# Varying a nanobody against a regulator of nucleoside diphosphate kinase

The target is the regulator of nucleoside diphosphate kinase from Algoriphagus, possibly a single domain of it.

Target sequence: MKLQLKESDYLIIRSLITNSKTQIPLNEKLKLEEEIQKSRIIKDRNFPPDVVCLGCRVEILDLNSMIKNTLIIVLPEEARIKEQKVSLFAPLAIALLGEKEGQIIQWKVQRGTLRLKIIKVEQAVD

Starting nanobody (VHH): EVQLVESGGGLVQAGGSLRLSCVASGIDFSSYQLAWYRQPPGNERDWVATISADETYYADSVKGRFTVSRDNAKNTLYLQMNSLEPEDTATYYCWDLLNLIWGQGTLVTVSS

The predicted pose of the binder on its target:
């Protein structure tokens, strides 16, 4: 299934991953490049309000452990773990980006497969 | 940097008790939810218990015998294990979903 990427997010991500000074682990860079190539780019004014994008506050439920967490997806330089601000390049953020509220996503992590339900998406209101 | 360190494992006889600790650093513990998992020898990791705000959740296999709790002032998650059985032998891990990290684990061996 294709990611739905907000056009402004796509441009920011492309700028960051093509910049030689950007520090991103190789595996995450390759995954993000692949997903961007497959994604449907949506103009900002048409972007659905229930899809995860940069700046979103996202509530997730881990269906295996019943853990609920809330995170805010931010630019790498804005990441602050104590405030639950997770870098756009973190594996969890990459897995959530472009996914829709109510969806269950699965992906392989060390020592298993995560099954996460996206409970709530709150896009930034600036 | 987020780190999870488990401790308190050891050798205990069946019917005994043991208390495990997981010290978390680099997070605001009061707003995080953590879980205990265990990995029996030769098997996959199984969920054991979760503490969510003031609510707790347990796998059926440990209900009534295990109690999860936390001390937010010490950034520590606890697992009190009572009435231990040989089938509880495993390496016990705490899990942080937000950062996708496991601790290094603490081995519990229950002898008959």
């Amino acid at each position: 299934m294709k990611l739905q990427l907000k056009e402004s997010d796509y441009l920011i991500i492309r700028s960051l991953i093509t910049n030689s000074k950007t520090q991103i682990p190789l595996n995450e860079k390759l995954k993000l490049e692949e997903e961007i190539q497959k994604s449907r780019i949506i103009k900002d004014r048409n972007f659905p309000p229930d899809v995860v994008c940069l700046g979103c506050r996202v509530e997730i439920l881990d269906l295996n452990s019943m853990i609920k967490n809330t995170l805010i997806i931010v630019l790498p330089e804005e990441a602050r773990i104590k405030e639950q601000k997770v870098s756009l390049f973190a594996p969890l953020a990459i897995a959530l980006l472009g996914e829709k509220e109510g969806q269950i996503i699965q992906w392989k992590v060390q020592r298993g497969t995560l099954r996460l339900k996206i409970i709530k998406v709150e896009q930034a209101v600036d | 940097e987020v780190q999870l360190v488990e401790s308190g494992g050891g050798l205990v006889q069946a019917g005994g008790s043991l208390r495990l600790s997981c010290v978390a650093s680099g997070i605001d513990f009061s707003s995080y939810q953590l879980a205990w998992y265990r990995q029996p020898p030769g098997n996959e990791r199984d969920w054991v218990a979760t503490i969510s705000a003031d609510e707790t959740y347990y796998a059926d296999s440990v209900k009534g015998r295990f109690t999860v709790s936390r001390d937010n002032a010490k950034n520590t998650l606890y697992l009190q294990m009572n009435s231990l059985e040989p089938e509880d032998t495993a390496t016990y891990y705490c899990w942080d979903l937000l950062n996708l990290i496991w601790g290094q684990g603490t081995l519990v061996t229950v002898s008959s």

Residues are numbered sequentially along each chain, without an antibody numbering scheme. In the starting model, the binder's CDR1 lies against target Ile67, Lys68, Ile81 and Gln84. Three CDR3 leucines cover a largely hydrophobic surface that includes target Val86, Leu92, Trp107 and Leu114, while the framework reaches target Ser65 and Arg111.

Every structure here, and every gain, loss or tie, is a computational estimate rather than a measurement. Each mutant is built on and compared with the baseline, the best design up to that point. Substitutions always refer to the binder.

## 1. p.Gly26Ala/p.Asp28Asn

These CDR1 positions lie at the rim, where Gly26 grazes target Ile81 and Lys82 and Asp28 grazes Lys82. The pair is predicted to be harmless, and the baseline stays. Both new residues only brush target Lys82, probably too lightly for the added methyl or lost charge to matter.

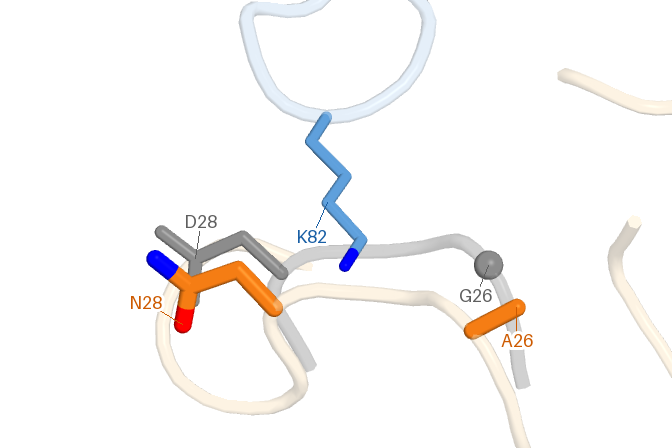
p.Gly26Ala/p.Asp28Asn beside target Lys82, with old side chains in gray, new ones in orange and target residues in blue. Only one of the repeated predictions is pictured each time, with dashes for its possible hydrogen bonds; the text follows the consensus of the predictions, so the two can differ.

## 2. p.Gln33Ser/p.Leu100Ile

Gln33, in CDR1, rests on target Ile67 and Lys68 and hydrogen-bonds to the Lys68 backbone. Leu100, in CDR3, sits against target Pro91, Leu92 and Trp107. The mutant ranks worse and is dropped. Its placement on the target is uncertain, and either substitution could be responsible.

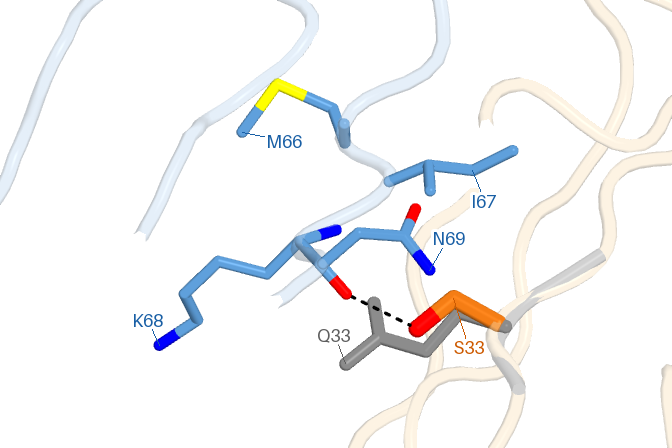
p.Gln33Ser near target Ile67, Lys68 and Asn69.

## 3. p.Leu100Ile

Here Leu100 changes alone, at its contact with target Pro91, Leu92 and Trp107. Predicted affinity falls sharply, and no reliable binding mode emerges. Isoleucine is as hydrophobic as leucine but branches closer to the backbone, which suggests that shape matters here.

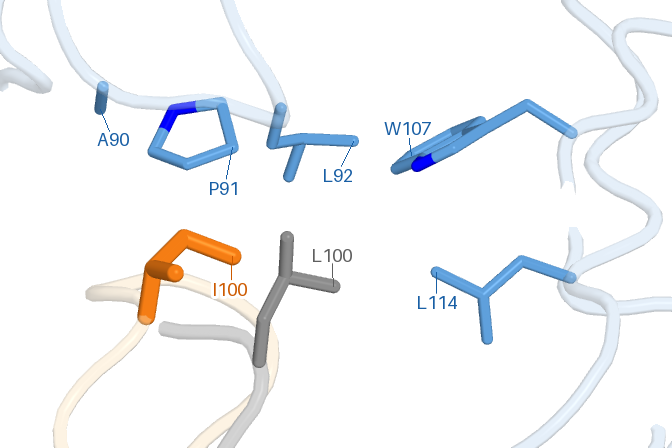
p.Leu100Ile among target Pro91, Leu92 and Trp107.

## 4. p.Asp28Glu/p.Leu100Pro

Asp28 skims target Lys82, while Leu100 lies on the patch around target Trp107. The combination is computed to be strongly unfavorable and has no dependable model. Proline, which shortens the side chain and constrains the backbone, is the likelier cause given the earlier results, but it is not tested alone.

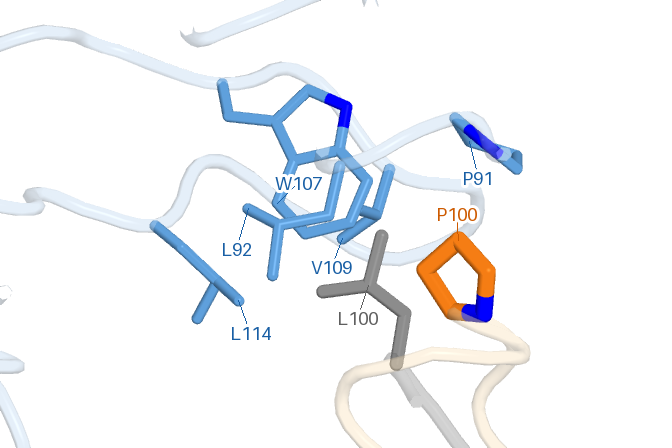
p.Leu100Pro near target Pro91, Leu92 and Trp107.

## 5. p.Gln33Tyr/p.Leu34Thr

Gln33 contacts target Ile67 and Lys68, and its neighbor Leu34 only just reaches Ile67. This mutant ranks far worse, so the starting design remains the baseline. The new contacts cannot be assigned. Tyrosine may crowd the target strand, or threonine may weaken the nanobody's core, into which position 34 usually points.

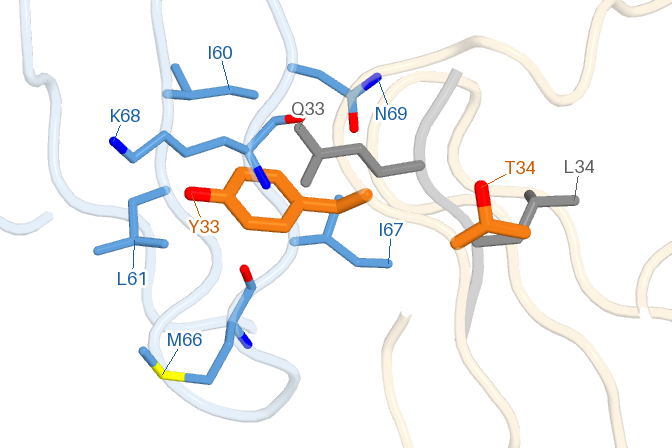
p.Gln33Tyr/p.Leu34Thr overlaid on the baseline pose, near target Ile67, Lys68 and Asn69.

## 6. p.Ser31Thr

Ser31, in CDR1, forms a backbone hydrogen bond with target Gln84. The ranking is essentially unchanged, and serine is kept. Threonine makes only glancing contact with target Lys82 and Gln84, so the original bond seems to contribute little.

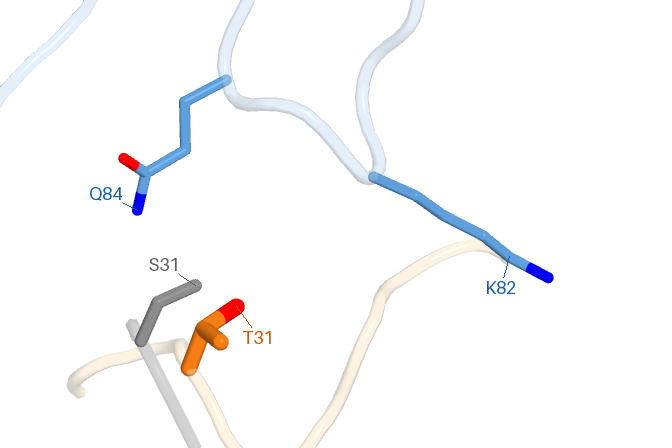
p.Ser31Thr beside target Lys82 and Gln84.

## 7. p.Gln33Asn

This substitution removes one methylene from the side chain that lies on target Ile67 and Lys68 and bonds to the Lys68 backbone. It is predicted to stabilize the complex, and the mutant becomes the baseline.

Asn33 keeps the hydrogen bond but gives up the packing. Elsewhere, binder Trp102 gains contact with target Arg111, while binder Leu97 leaves target Leu114 and binder Leu100 leaves target Pro91. The shorter amide may let the binder settle more comfortably, though the contacts alone do not explain the gain.

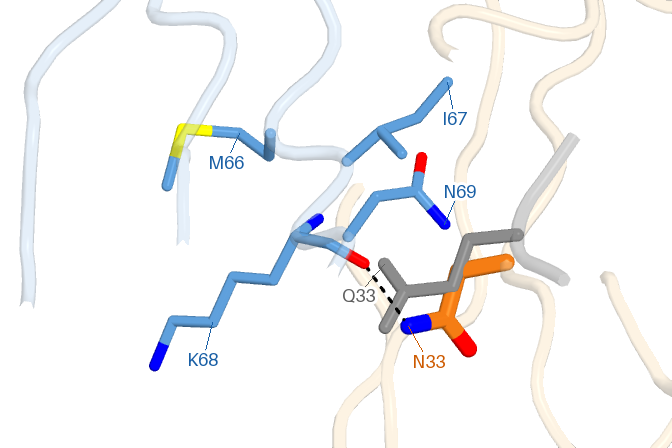
p.Gln33Asn near target Ile67, Lys68 and Asn69.

## 8. p.Asn33Ser/p.Tyr57Thr

Asn33 bonds to the backbone of target Lys68, and Tyr57, in CDR2, leans on target Met66. Replacing both is predicted to be very harmful, and the mutant is discarded. No trustworthy pose results. Serine may fall short of the target backbone and threonine lacks the ring's broad surface, but their effects cannot be separated.

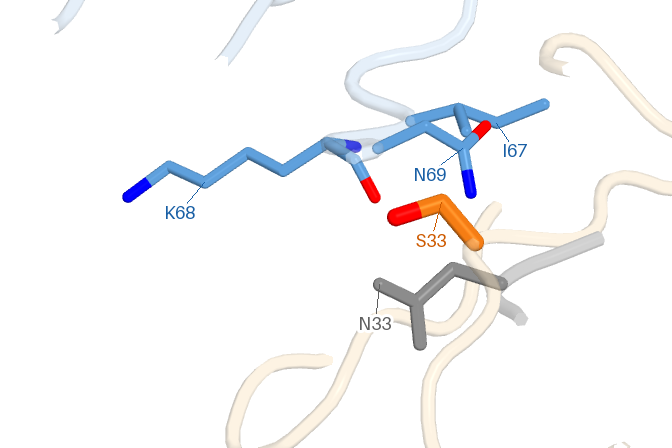
p.Asn33Ser overlaid on the baseline pose, near target Ile67, Lys68 and Asn69.

## 9. p.Ser30Glu/p.Tyr32Trp

In CDR1, Ser30 has no consistent partner, while Tyr32 hydrogen-bonds to the backbone of target Ile81 and rests on Gln84. Predicted affinity rises, and both substitutions are carried forward.

Trp32 spreads over target Ile81, Lys82 and Gln84 without the old hydrogen bond, and Glu30 still has no steady contact. Binder Ser31 loses its bond to target Gln84, and binder Leu100 and Trp102 part from target Trp107 and Arg111, respectively. The larger ring may help, as may an acid near a lysine-bearing loop, but neither is isolated.

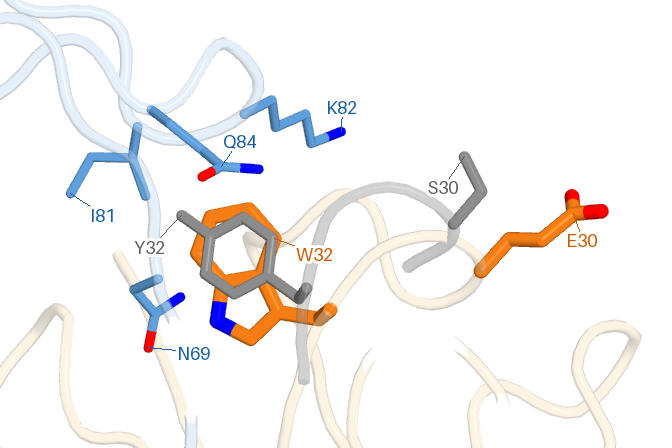
p.Ser30Glu/p.Tyr32Trp near target Ile81, Lys82 and Gln84.

## 10. p.Leu100Ile

In the current baseline, Leu100 packs only against target Leu92. Isoleucine is predicted to destabilize the complex markedly, so leucine stays.

Ile100 touches target Leu92 and Trp107, and binder Trp95 gains target Leu114, while binder Leu97 loses target Asp62. Added contacts need not mean a better fit. They do not account for this result, which may reflect branching that strains CDR3.

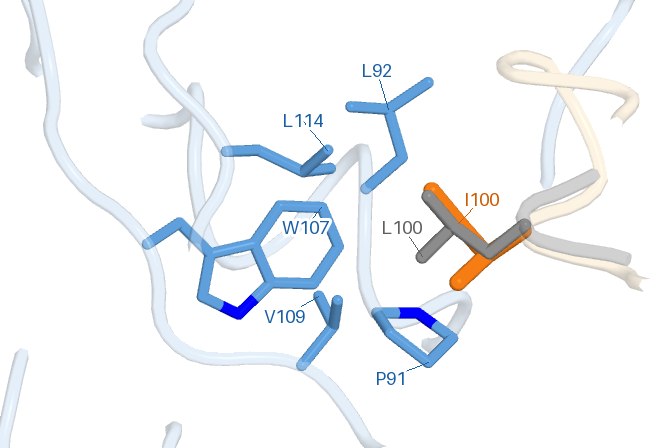
p.Leu100Ile near target Leu92, Trp107 and Leu114.

## 11. p.Ala53Leu/p.Leu100Ile

Ala53, in CDR2, makes no lasting contact, and Leu100 rests on target Leu92. The mutant ranks far worse and cannot be placed with confidence. Ile100 alone has a similar effect, so this says little about Leu53.

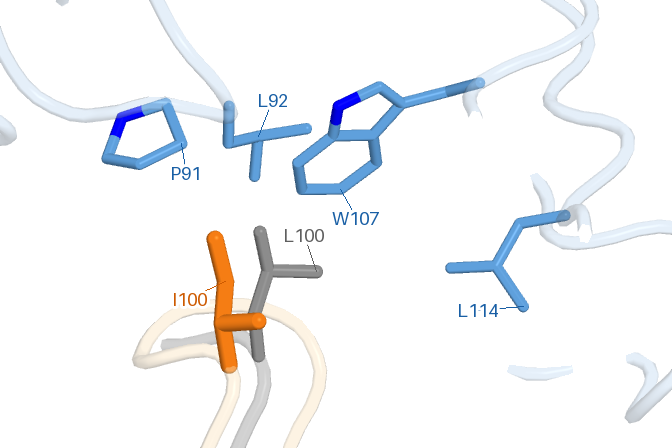
p.Leu100Ile near target Pro91, Leu92 and Trp107.

## 12. p.Leu97Thr

Leu97, in CDR3, nestles against target Asp62, Ile67, Leu114 and Leu116. Threonine is computed to be highly unfavorable and is not kept. It merely brushes target Asp62, Ile67, Asn69 and Leu92, although binder Leu100 regains target Trp107. A shorter, more polar side chain probably leaves this mostly hydrophobic surface poorly covered.

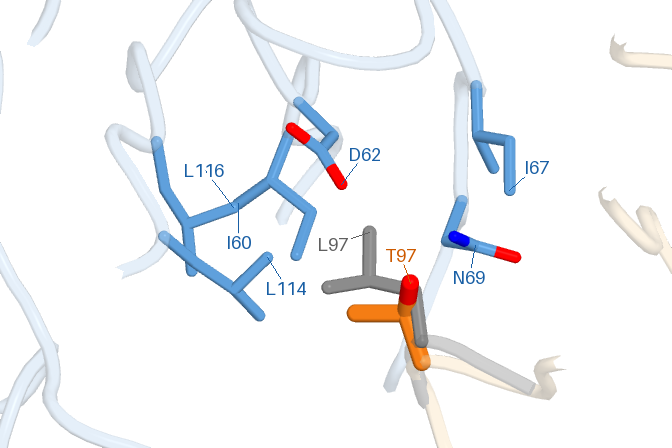
p.Leu97Thr among target Asp62, Ile67, Leu114 and Leu116.

## 13. p.Ser52Trp

Ser52, in CDR2, makes only faint contact with target Met66, Ile67 and Lys68. The mutant ranks better and takes over as the baseline.

Trp52 lies against target Lys68 and Asn69, and the binder shifts. Its Trp32 now packs against target Asn69 and Leu71 and trades packing on Gln84 for a hydrogen bond. Binder Asn33 loses its bond to target Lys68, and binder Ala35 leaves target Ile67. The indole plausibly covers strand surface that serine cannot reach, though the repositioning may contribute too.

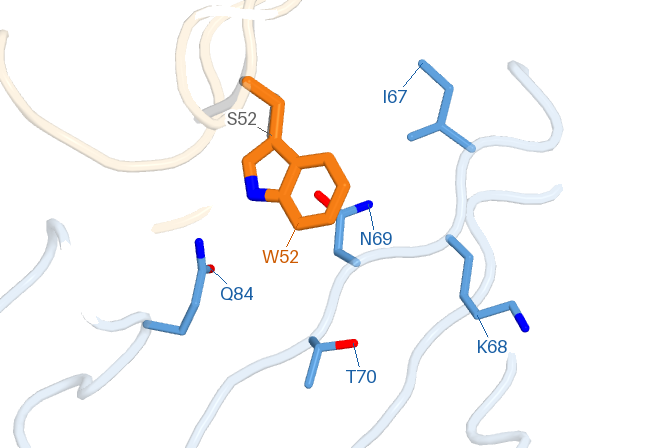
p.Ser52Trp near target Lys68, Asn69 and Thr70, with the earlier binder overlaid on the mutant's pose.

## 14. p.Trp32Phe

Trp32 now contacts target Asn69, Leu71 and Leu92, and hydrogen-bonds to Gln84 and the Thr70 backbone. Phenylalanine is predicted to be helpful and joins the baseline.

Phe32 gives up the hydrogen bonds and sits against target Leu71, Val86 and Leu92. Since the shift, this position faces aliphatic side chains, which a smaller, wholly nonpolar ring probably suits better. The best residue at a position can thus depend on the pose.

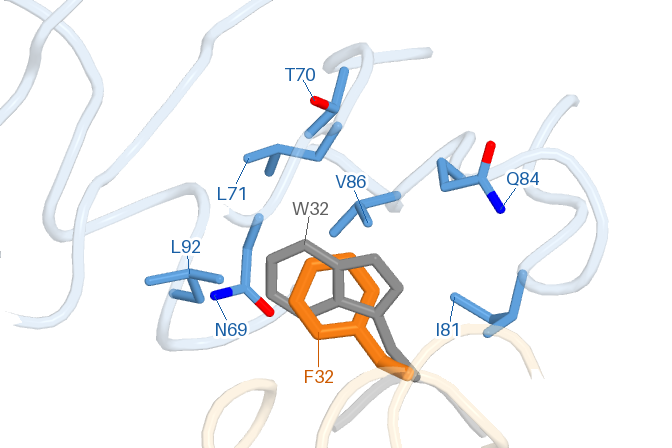
p.Trp32Phe among target Leu71, Val86 and Leu92.

## 15. p.Thr50Leu

Thr50, in CDR2, rests against target Ile67. With leucine, predicted affinity drops steeply, and threonine is retained. The mutant has no well-defined pose. Although its partner is hydrophobic, leucine may be too bulky for the space.

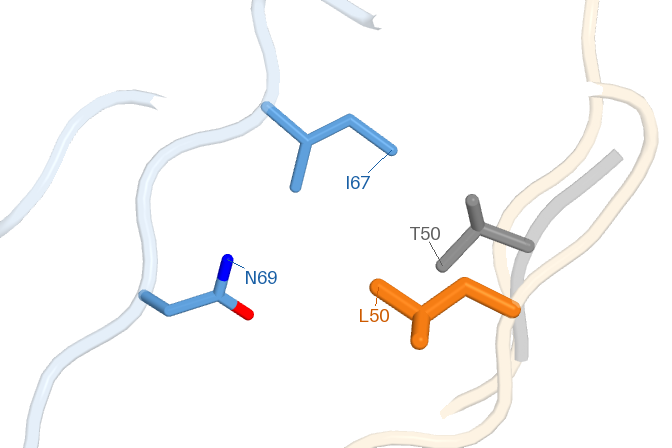
p.Thr50Leu beside target Ile67 and Asn69.

## 16. p.Ser31Lys

Ser31 now only grazes target Ile81. The lysine mutant ranks much worse and is set aside. Its contacts are unresolved, but a long, positive side chain may be repelled by target Arg80 and Lys82, a problem that the small, neutral threonine would not have faced.

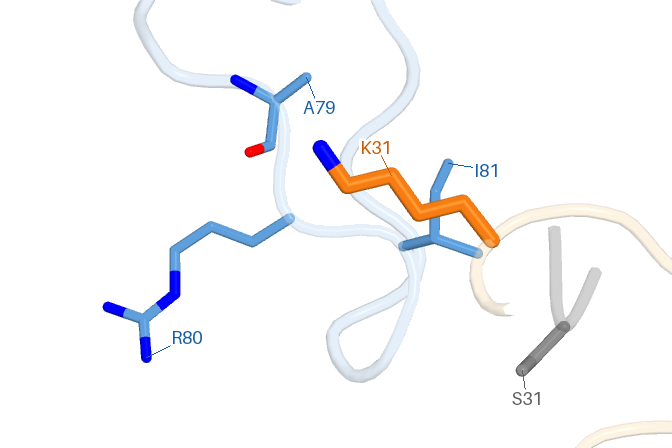
p.Ser31Lys overlaid on the baseline pose, near target Ala79, Arg80 and Ile81.

## The resulting design

The best design is mutant 14, which carries p.Ser30Glu/p.Tyr32Phe/p.Gln33Asn/p.Ser52Trp relative to the start. It ranks far better than the starting nanobody, and its interface is modelled with confidence.

Final sequence: EVQLVESGGGLVQAGGSLRLSCVASGIDFESFNLAWYRQPPGNERDWVATIWADETYYADSVKGRFTVSRDNAKNTLYLQMNSLEPEDTATYYCWDLLNLIWGQGTLVTVSS

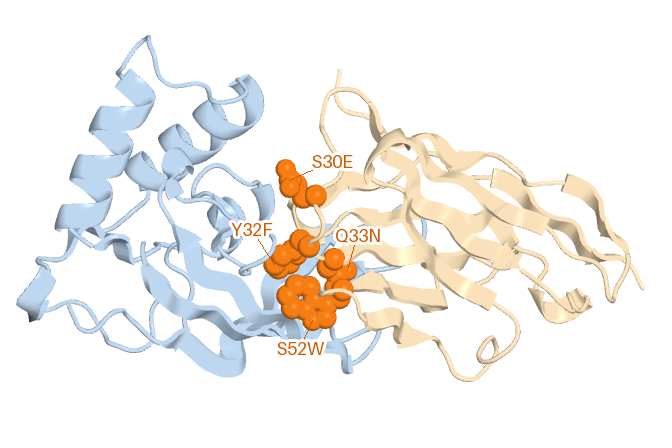
The whole final complex, with the target in pale blue, the binder in pale orange and side chains that differ from the start as orange spheres.

## What this target wants from a binder

The predictions favor well-shaped nonpolar side chains around target Leu92. Binder Phe32, Leu97 and Leu100 all meet it, with Phe32 also covering target Leu71 and Val86, and Leu100 reaching target Pro91 and Trp107. Binder Leu98, never varied, contacts target Val86 and Ala90 and forms a backbone-to-backbone hydrogen bond with Leu92.

Along the target strand from Ile67 to Thr70, the models favor a short amide at binder position 33, which ends up bonded to target Asn69, a large aromatic at 52, and a compact threonine at 50. Binder Trp47 and Tyr57 also cover target Ile67. Binder Tyr37, Arg45, Trp95 and Trp102 extend the interface to target Asp62, Val109, Arg111 and Leu114, though their importance is untested. Binder Glu30 ends up against target Ile81, with no separate evidence of benefit.

The substitutions to avoid, by these predictions, are isoleucine at 100, threonine at 97, leucine at 50 and lysine at 31. Proline at 100, serine or tyrosine at 33, and threonine at 34 or 57 are suspect, but appear only in double mutants. Conservative changes at rim positions 26, 28 and 31 make little computed difference in the starting pose.